The target is ribose-5-phosphate isomerase A from Listeria monocytogenes serotype 4b.

Target sequence: MINQKKIAGEKACEWIKDGMVVGLGTGSTVYYTIEKLGEMVNNGLHITGVATSEETSKQAQNLGIPLKSLNDVAEIDITIDGADEIDTDFQGIKGGGGALLREKMVASASLKNIWVVSEEKLVRNLGKFPLPIEVIPFGWKQIERTLEKEHVQTILRRQSSGEIYVTNNGNYILDIVNQTFRDAEMWQEKLAQIPGIVEHGLFLHYVDIIVCAKANGEIELIKK

Starting nanobody, numbered sequentially along the chain: QVQLQESGGGLVQPGGSLRLSCAASGFTFSDAAMNWVRQAPEKGLEWVSAIKSDGSSAYYKDSVKGRFTVSRDNAKNTLYLQMNSLKPEDAAQYYCAKGPYPHRGKFDYRGQGTQVTVSS

All structures and binding outcomes here come from computed predictions, not measurements.

## Candidate 1: Ser53Pro

If the binder undergoes Ser53Pro in CDR2, its complex with the target is predicted to form far less readily. Ser53 hydrogen-bonds to target Glu75 through both backbone and side chain. Proline has neither an amide hydrogen nor a hydroxyl to donate, which probably explains why the variant finds no reliable binding position. The starting design stays.

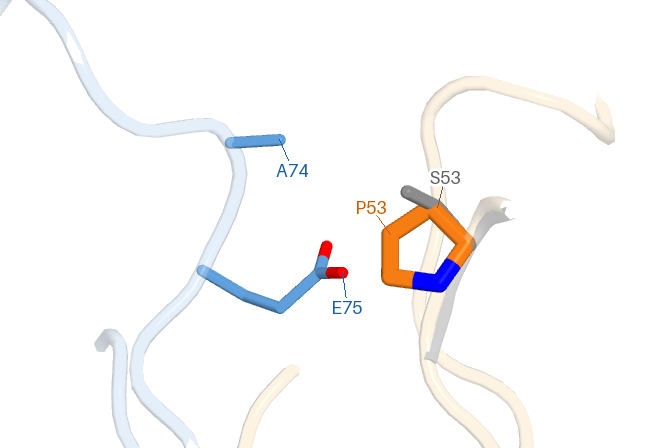
Ser53Pro overlaid on the earlier pose, with the old side chain gray, the new one orange, and target Ala74 and Glu75 blue. Each close-up shows one of several predicted models, with close polar atoms joined by dashes; some don't hold up in repeat predictions, and the text doesn't count them.

## Candidate 2: Changes along CDR3

According to the prediction, Tyr101Thr, His103Thr, Arg104Asp and Lys106Arg together make the binder much worse at holding the target. In the starting binder, Tyr101 rests against target Ser108 and Tyr206, Arg104 forms a salt bridge with target Asp208, and the other two make no lasting contact. The variant has no dependable placement. Losing the ring and putting an acid near Asp208 are plausible causes, though neither is isolated.

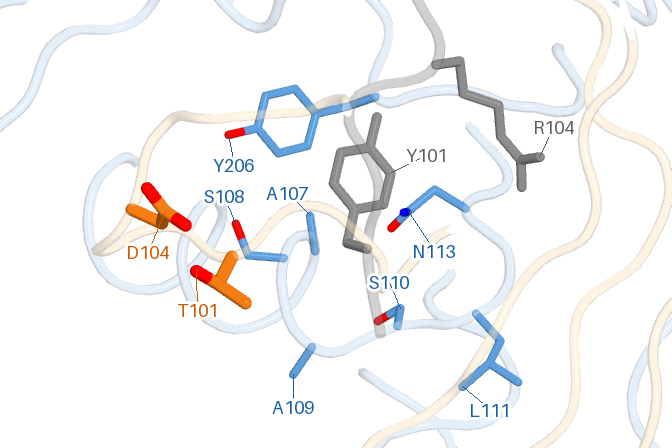
Tyr101Thr and Arg104Asp overlaid on the earlier pose, near target Ser108, Ala109, Leu111 and Tyr206.

## Candidate 3: Ser53Asp

Ser53Asp likely makes the nanobody a much looser binder than the start, which remains the best design so far. Aspartate keeps the backbone amide, but exchanges the hydroxyl that bonds to target Glu75 for a negative charge. No convincing complex emerges. Taken with the proline result, this suggests that Glu75 needs a hydrogen-bond donor in this side chain.

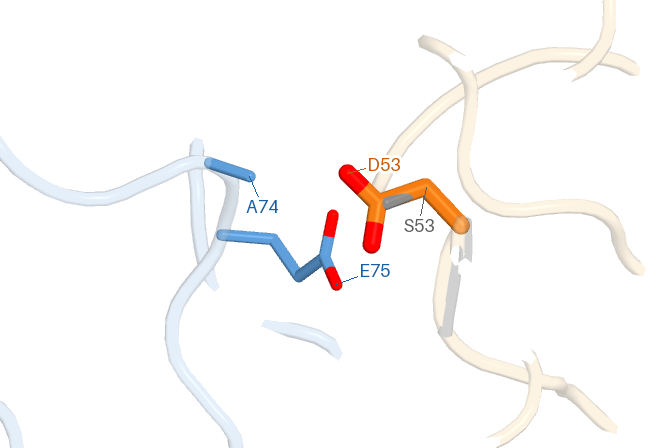
Ser53Asp overlaid on the earlier pose, beside target Ala74 and Glu75.

## Candidate 4: Arginines in CDR2 and CDR3

What Lys52Arg, Pro100Ala, Pro102Arg and His103Arg produce is weaker predicted binding, so they are dropped. Binder Lys52 lies against target Glu75, Asp77 and Leu111 and forms a salt bridge with Asp77. Binder Pro100 touches target Ala109, while positions 102 and 103 have no steady partner. Arginine preserves the charge at 52, so its shape or the lost proline ring may matter, but the variant's placement is too uncertain to tell.

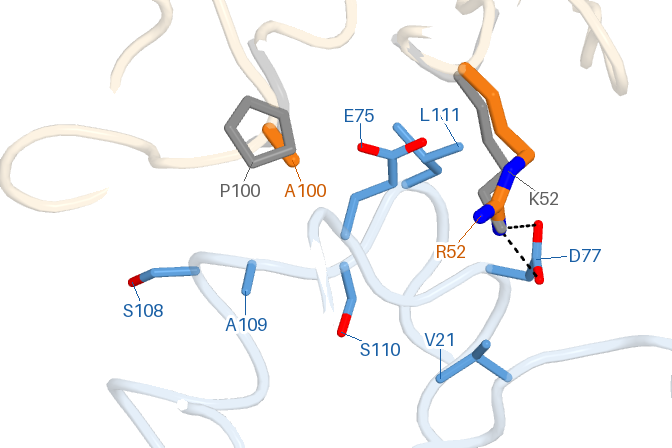
Lys52Arg and Pro100Ala with target Glu75, Asp77, Ala109 and Leu111.

## Candidate 5: CDR2 and position 101

With Ala50Tyr, Lys52Ile, Asp54Asn and Tyr101Thr, the complex is expected to form far less readily. Neutralizing binder Asp54 should ease its repulsion with target Glu75. However, the binder also gives up the lysine that pairs with target Asp77 and the ring at 101, and puts a bulky tyrosine where Ala50 only grazes target Leu111. With no trustworthy pose, these effects cannot be separated.

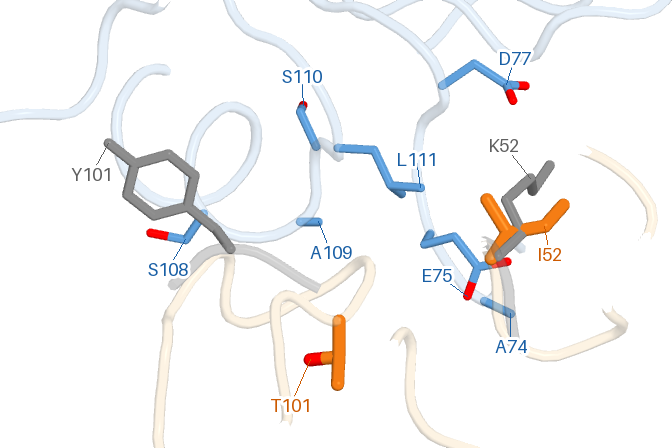
Lys52Ile and Tyr101Thr overlaid on the earlier pose, with target Glu75, Asp77, Ser108 and Leu111.

## Candidate 6: Ser57Asn

The prediction has Ser57Asn making the binder better at holding the target. Both serine and asparagine at this CDR2 position hydrogen-bond to target Asp77. The gains appear elsewhere: binder Tyr59 now meets target Ile78, and the binder's framework Asp62 settles against target Lys223. The longer side chain may keep its bond while letting the nanobody sit more snugly. This becomes the best design so far.

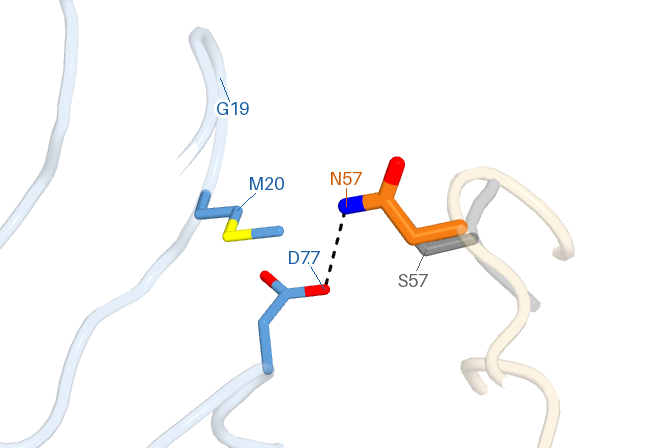
Ser57Asn with target Gly19, Met20 and Asp77.

## Candidate 7: Positions 33, 59, 100 and 101

Ala33Arg, Tyr59Phe, Pro100Tyr and Tyr101Asp likely give a far looser binder than the Asn57 design, which is kept. Phenylalanine lacks the hydroxyl with which binder Tyr59 bonds to target Asp77. Large residues replace binder Ala33 in CDR1 and Pro100, near target Leu111 and Ala109 respectively, and an acid replaces the ring lying on target Tyr206. Any of these could explain why no clear binding mode appears.

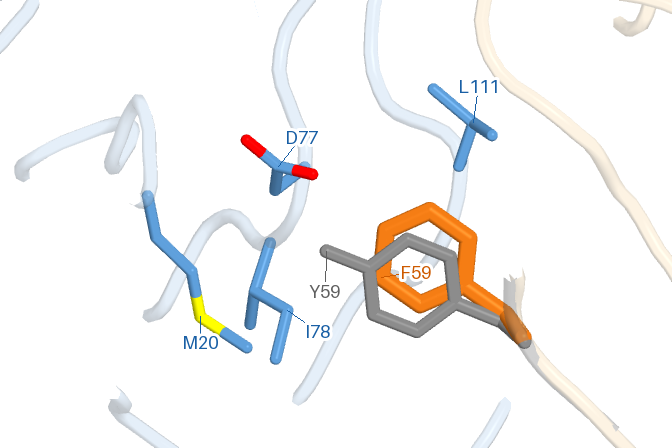
Tyr59Phe overlaid on the earlier pose, with target Met20, Asp77, Ile78 and Leu111.

## Candidate 8: CDR1 and CDR3

What Ala33Pro, Pro100Leu, Tyr101Lys and Pro102Arg produce is tighter modelled binding. Binder Leu100 reaches target Leu111 as well as Ala109. Binder Lys101 trades the tyrosine's contact with target Tyr206 for a salt bridge to Asp208, although it lies close to the target's like-charged Lys224. Binder Pro33 only brushes target Glu75, and Arg102 has no steady partner.

In the framework, Lys61 loses its hydrogen bond to target Lys224, and Asp62 its packing against target Lys223. The new CDR3 contacts plausibly outweigh these losses, but no single replacement can be credited. All four carry forward.

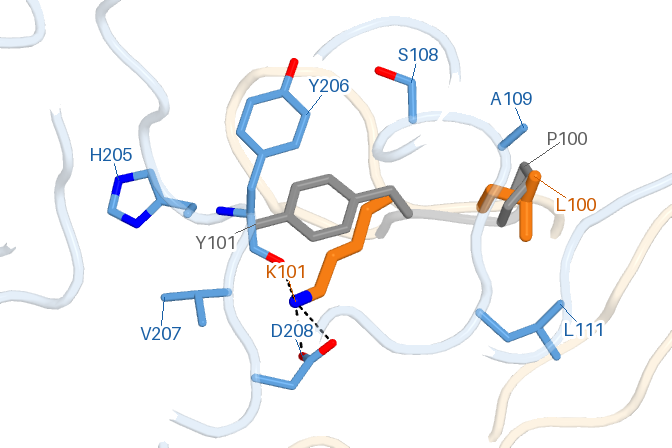
Pro100Leu and Tyr101Lys with target Ala109, Leu111, Tyr206 and Asp208.

## Candidate 9: Positions 33, 57 and 100

If this binder undergoes Pro33Ala, Asn57Arg and Leu100Pro, the complex is predicted to form more readily. The restored Ala33 sits against target Glu75 and Leu111, and the restored Pro100 against Glu75 and Ala109. Binder Arg57 gives up the bond to target Asp77, instead reaching the backbone of Asp18 and lying along Met20.

Elsewhere in the binder, Ala50 takes over from Lys52 against target Leu111, Lys61 regains its bond to target Lys224, and the backbone of Arg104 bonds to target Tyr206. It is now binder Arg102 that pairs with target Asp208, while Lys101 merely skims target Ser108. The gain may therefore reflect a broad adjustment of fit. This is the new best design so far.

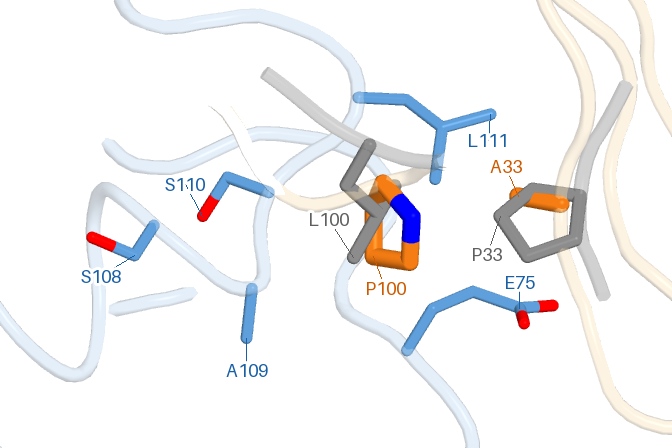
Leu100Pro and Pro33Ala with target Glu75, Ala109 and Leu111.

## Candidate 10: Ala33Met

According to the prediction, Ala33Met makes the binder much worse at holding the target. Methionine keeps alanine's contacts with target Glu75 and Leu111 and adds Ala109. CDR3 even gains hydrogen bonds to target Ser108, His205 and Tyr206, but binder Arg102 loses its salt bridge with Asp208. The extra bulk may shift CDR3 out of a better arrangement, so additional contacts need not mean a better interface.

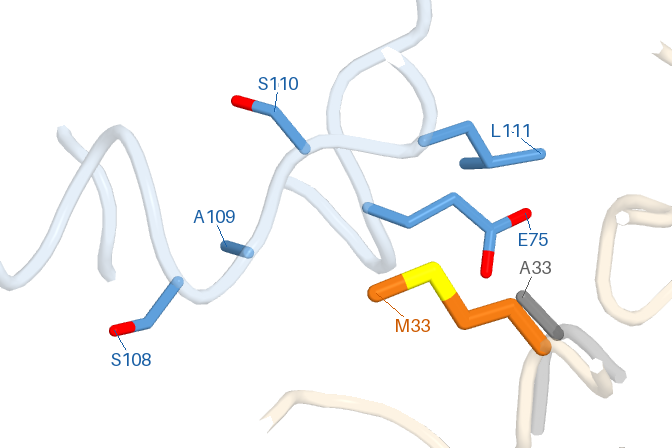
Ala33Met with target Glu75, Ala109 and Leu111.

## Candidate 11: Positions 33, 57, 101 and 105

Ala33Pro, Arg57Asn, Lys101Tyr and Gly105Leu likely make a much looser binder than the best design so far. Binder Pro33 keeps target Leu111 but loses Glu75, and Asn57 exchanges target Asp18 and Met20 for Asp77. In CDR3, Tyr101 finds no stable partner, Leu105 hardly reaches target Glu185, and Arg104 loses its backbone bond to target Tyr206. The first three residues all occur in earlier leading designs, which casts suspicion on Leu105 without isolating it.

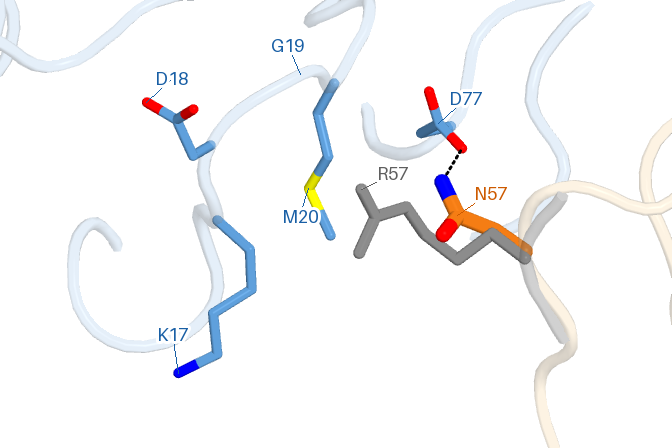
Arg57Asn with target Asp18, Gly19, Met20 and Asp77.

## Candidate 12: Positions 52, 53, 101 and 105

The computed result of Lys52Asn, Ser53Trp, Lys101Ser and Gly105Phe is much weaker binding. Binder Lys101 and Gly105 make only glancing contact beforehand, whereas Lys52 and Ser53 engage target Asp77 and Glu75. The variant cannot be placed reliably. Removing both the positive charge and the small hydroxyl facing this acidic patch is a reasonable explanation, though the CDR3 replacements may contribute.

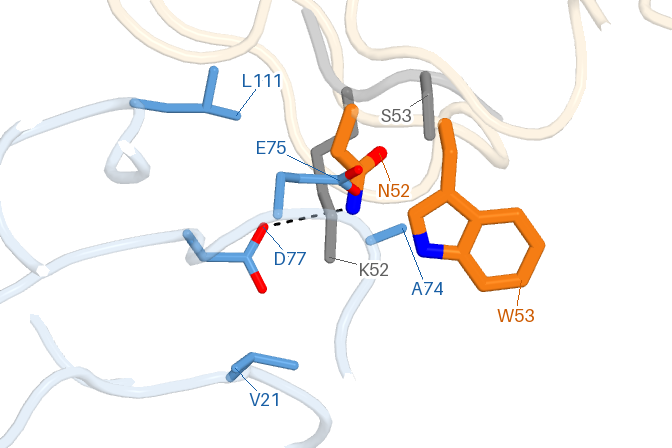
Lys52Asn and Ser53Trp with target Ala74, Glu75, Asp77 and Leu111.

## Candidate 13: Positions 33, 57, 100 and 104

After Ala33Thr, Arg57Met, Pro100Arg and Arg104Ser, the complex is expected to form far less readily. Binder positions 33 and 100 both grow where compact residues fit against target Glu75. Methionine cannot reproduce arginine's hydrogen bond to target Asp18, and serine is probably too short to lie against target Gln188 as binder Arg104 does. No credible pose results, so these causes remain inferences.

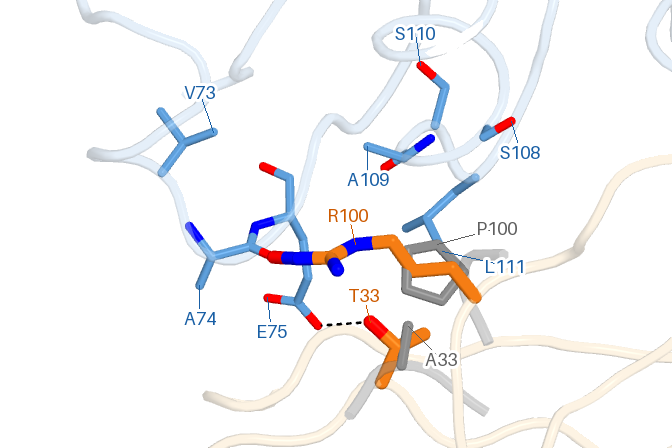
Pro100Arg and Ala33Thr with target Glu75, Ala109 and Leu111.

## Candidate 14: Positions 57, 59 and 104

In the prediction, Arg57Lys, Tyr59Phe and Arg104Gly leave the binder far worse at holding the target. The first two look conservative, yet lysine lacks arginine's reach toward target Asp18, and phenylalanine cannot hydrogen-bond to target Asp77. Glycine removes the side chain resting on target Gln188 and may make CDR3 floppier. The variant has no well-defined placement, and the blame cannot be divided.

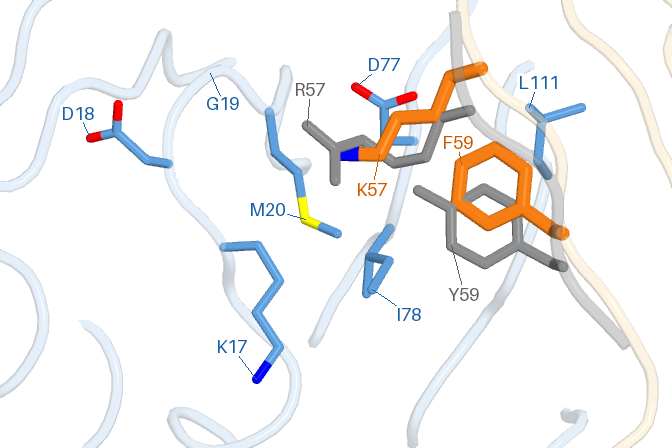
Tyr59Phe and Arg57Lys with target Asp18, Met20, Asp77 and Ile78.

## Candidate 15: Lys52Leu

Lys52Leu likely makes the nanobody a much looser binder. Leucine still touches target Glu75 and Asp77 and adds Leu111, but the salt bridge to Asp77 is gone. Binder Arg57 also moves its hydrogen bond from target Asp18 to Gly19, and binder Arg104 loses its bond to target Tyr206. Because this replacement comes alone, it suggests that hydrophobic packing cannot substitute for a positive charge beside these acids.

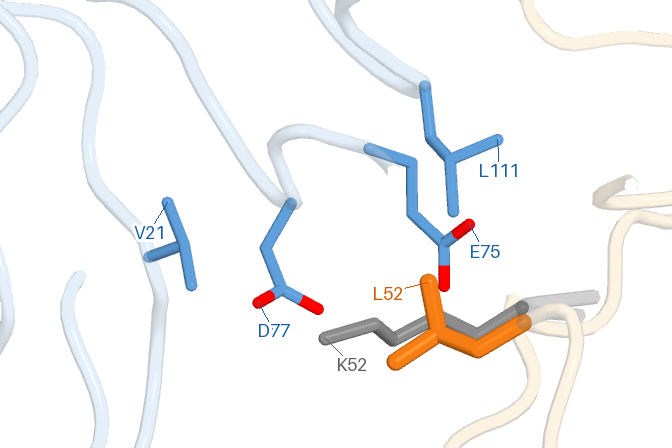
Lys52Leu with target Val21, Glu75, Asp77 and Leu111.

## Candidate 16: Tyr59Arg

What Tyr59Arg produces is far weaker predicted binding. Binder Tyr59 nestles among target Met20, Asp77, Ile78, Leu111 and Lys112 while hydrogen-bonding to Asp77. Arginine could in principle pair with that acid, but no reliable complex appears. It probably fills this partly hydrophobic site less well than a ring, and it would bring positive charge near target Lys112.

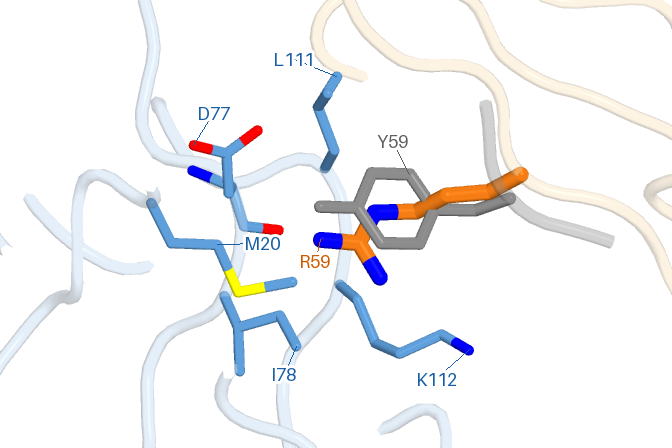
Tyr59Arg with target Met20, Asp77, Ile78, Leu111 and Lys112.

## Candidate 17: Positions 33, 50 and 52

If the binder takes on Ala33Phe, Ala50Met and Lys52Asn, its complex is predicted to form far less readily. Both alanines already sit against target Leu111, so larger residues may crowd it, and asparagine cannot keep the salt bridge to target Asp77. The pose is unresolved, but the outcome agrees with the single replacements at binder positions 33 and 52.

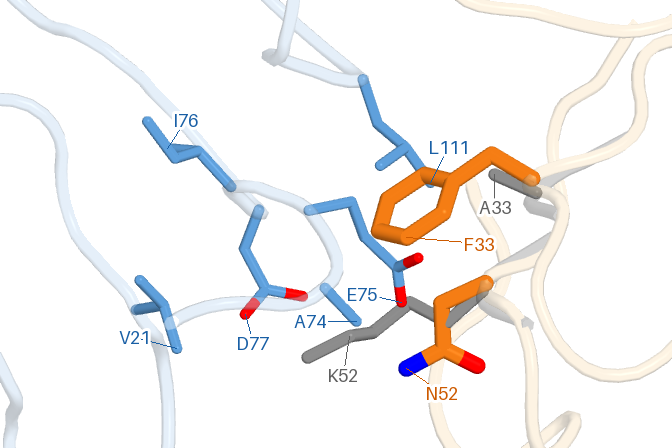
Ala33Phe and Lys52Asn overlaid on the earlier pose, with target Glu75, Asp77 and Leu111.

## What this target wants

The best design overall is candidate 9: QVQLQESGGGLVQPGGSLRLSCAASGFTFSDAAMNWVRQAPEKGLEWVSAIKSDGSRAYYKDSVKGRFTVSRDNAKNTLYLQMNSLKPEDAAQYYCAKGPKRHRGKFDYRGQGTQVTVSS

It differs from the start by Ser57Arg, Tyr101Lys and Pro102Arg. Its predicted binding is far better, and its interface is modelled with moderate confidence.

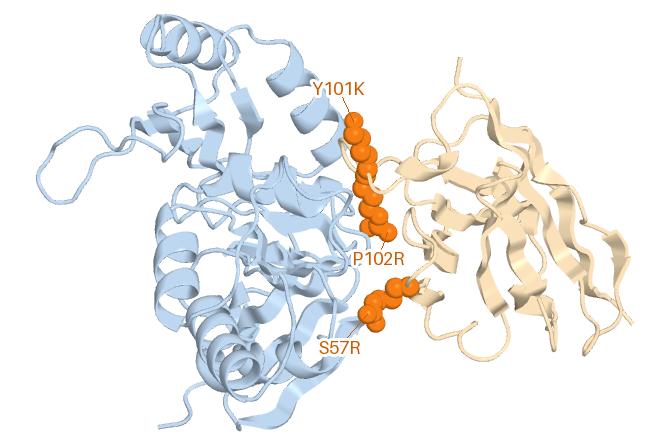
The whole final complex, with the target pale blue, the binder pale orange and the side chains that differ from the start as orange spheres.

The predictions favor a binder whose CDR2 meets target Glu75 and Asp77 with a positive lysine at 52 and a small hydrogen-bond donor, serine, at 53. They also favor tyrosine at 59, which bonds to Asp77 while covering target Met20, Ile78 and Leu111, and a compact residue such as alanine at 33. Single replacements support each of these choices.

Less directly, they favor binder Ala50 and Pro100 against target Leu111 and Ala109, and Arg57 reaching target Asp18 and Met20. Every leading design also carries positive charge in CDR3, with a salt bridge to target Asp208 coming at different stages from binder position 104, 101 or 102.

The predictions argue against proline or an acid at binder position 53, a hydrophobic replacement at 52, arginine at 59 and extra bulk at 33. Acids in place of residues 101 or 104 and large side chains at 50 or 105 also look unfavorable, although they appear only alongside other replacements.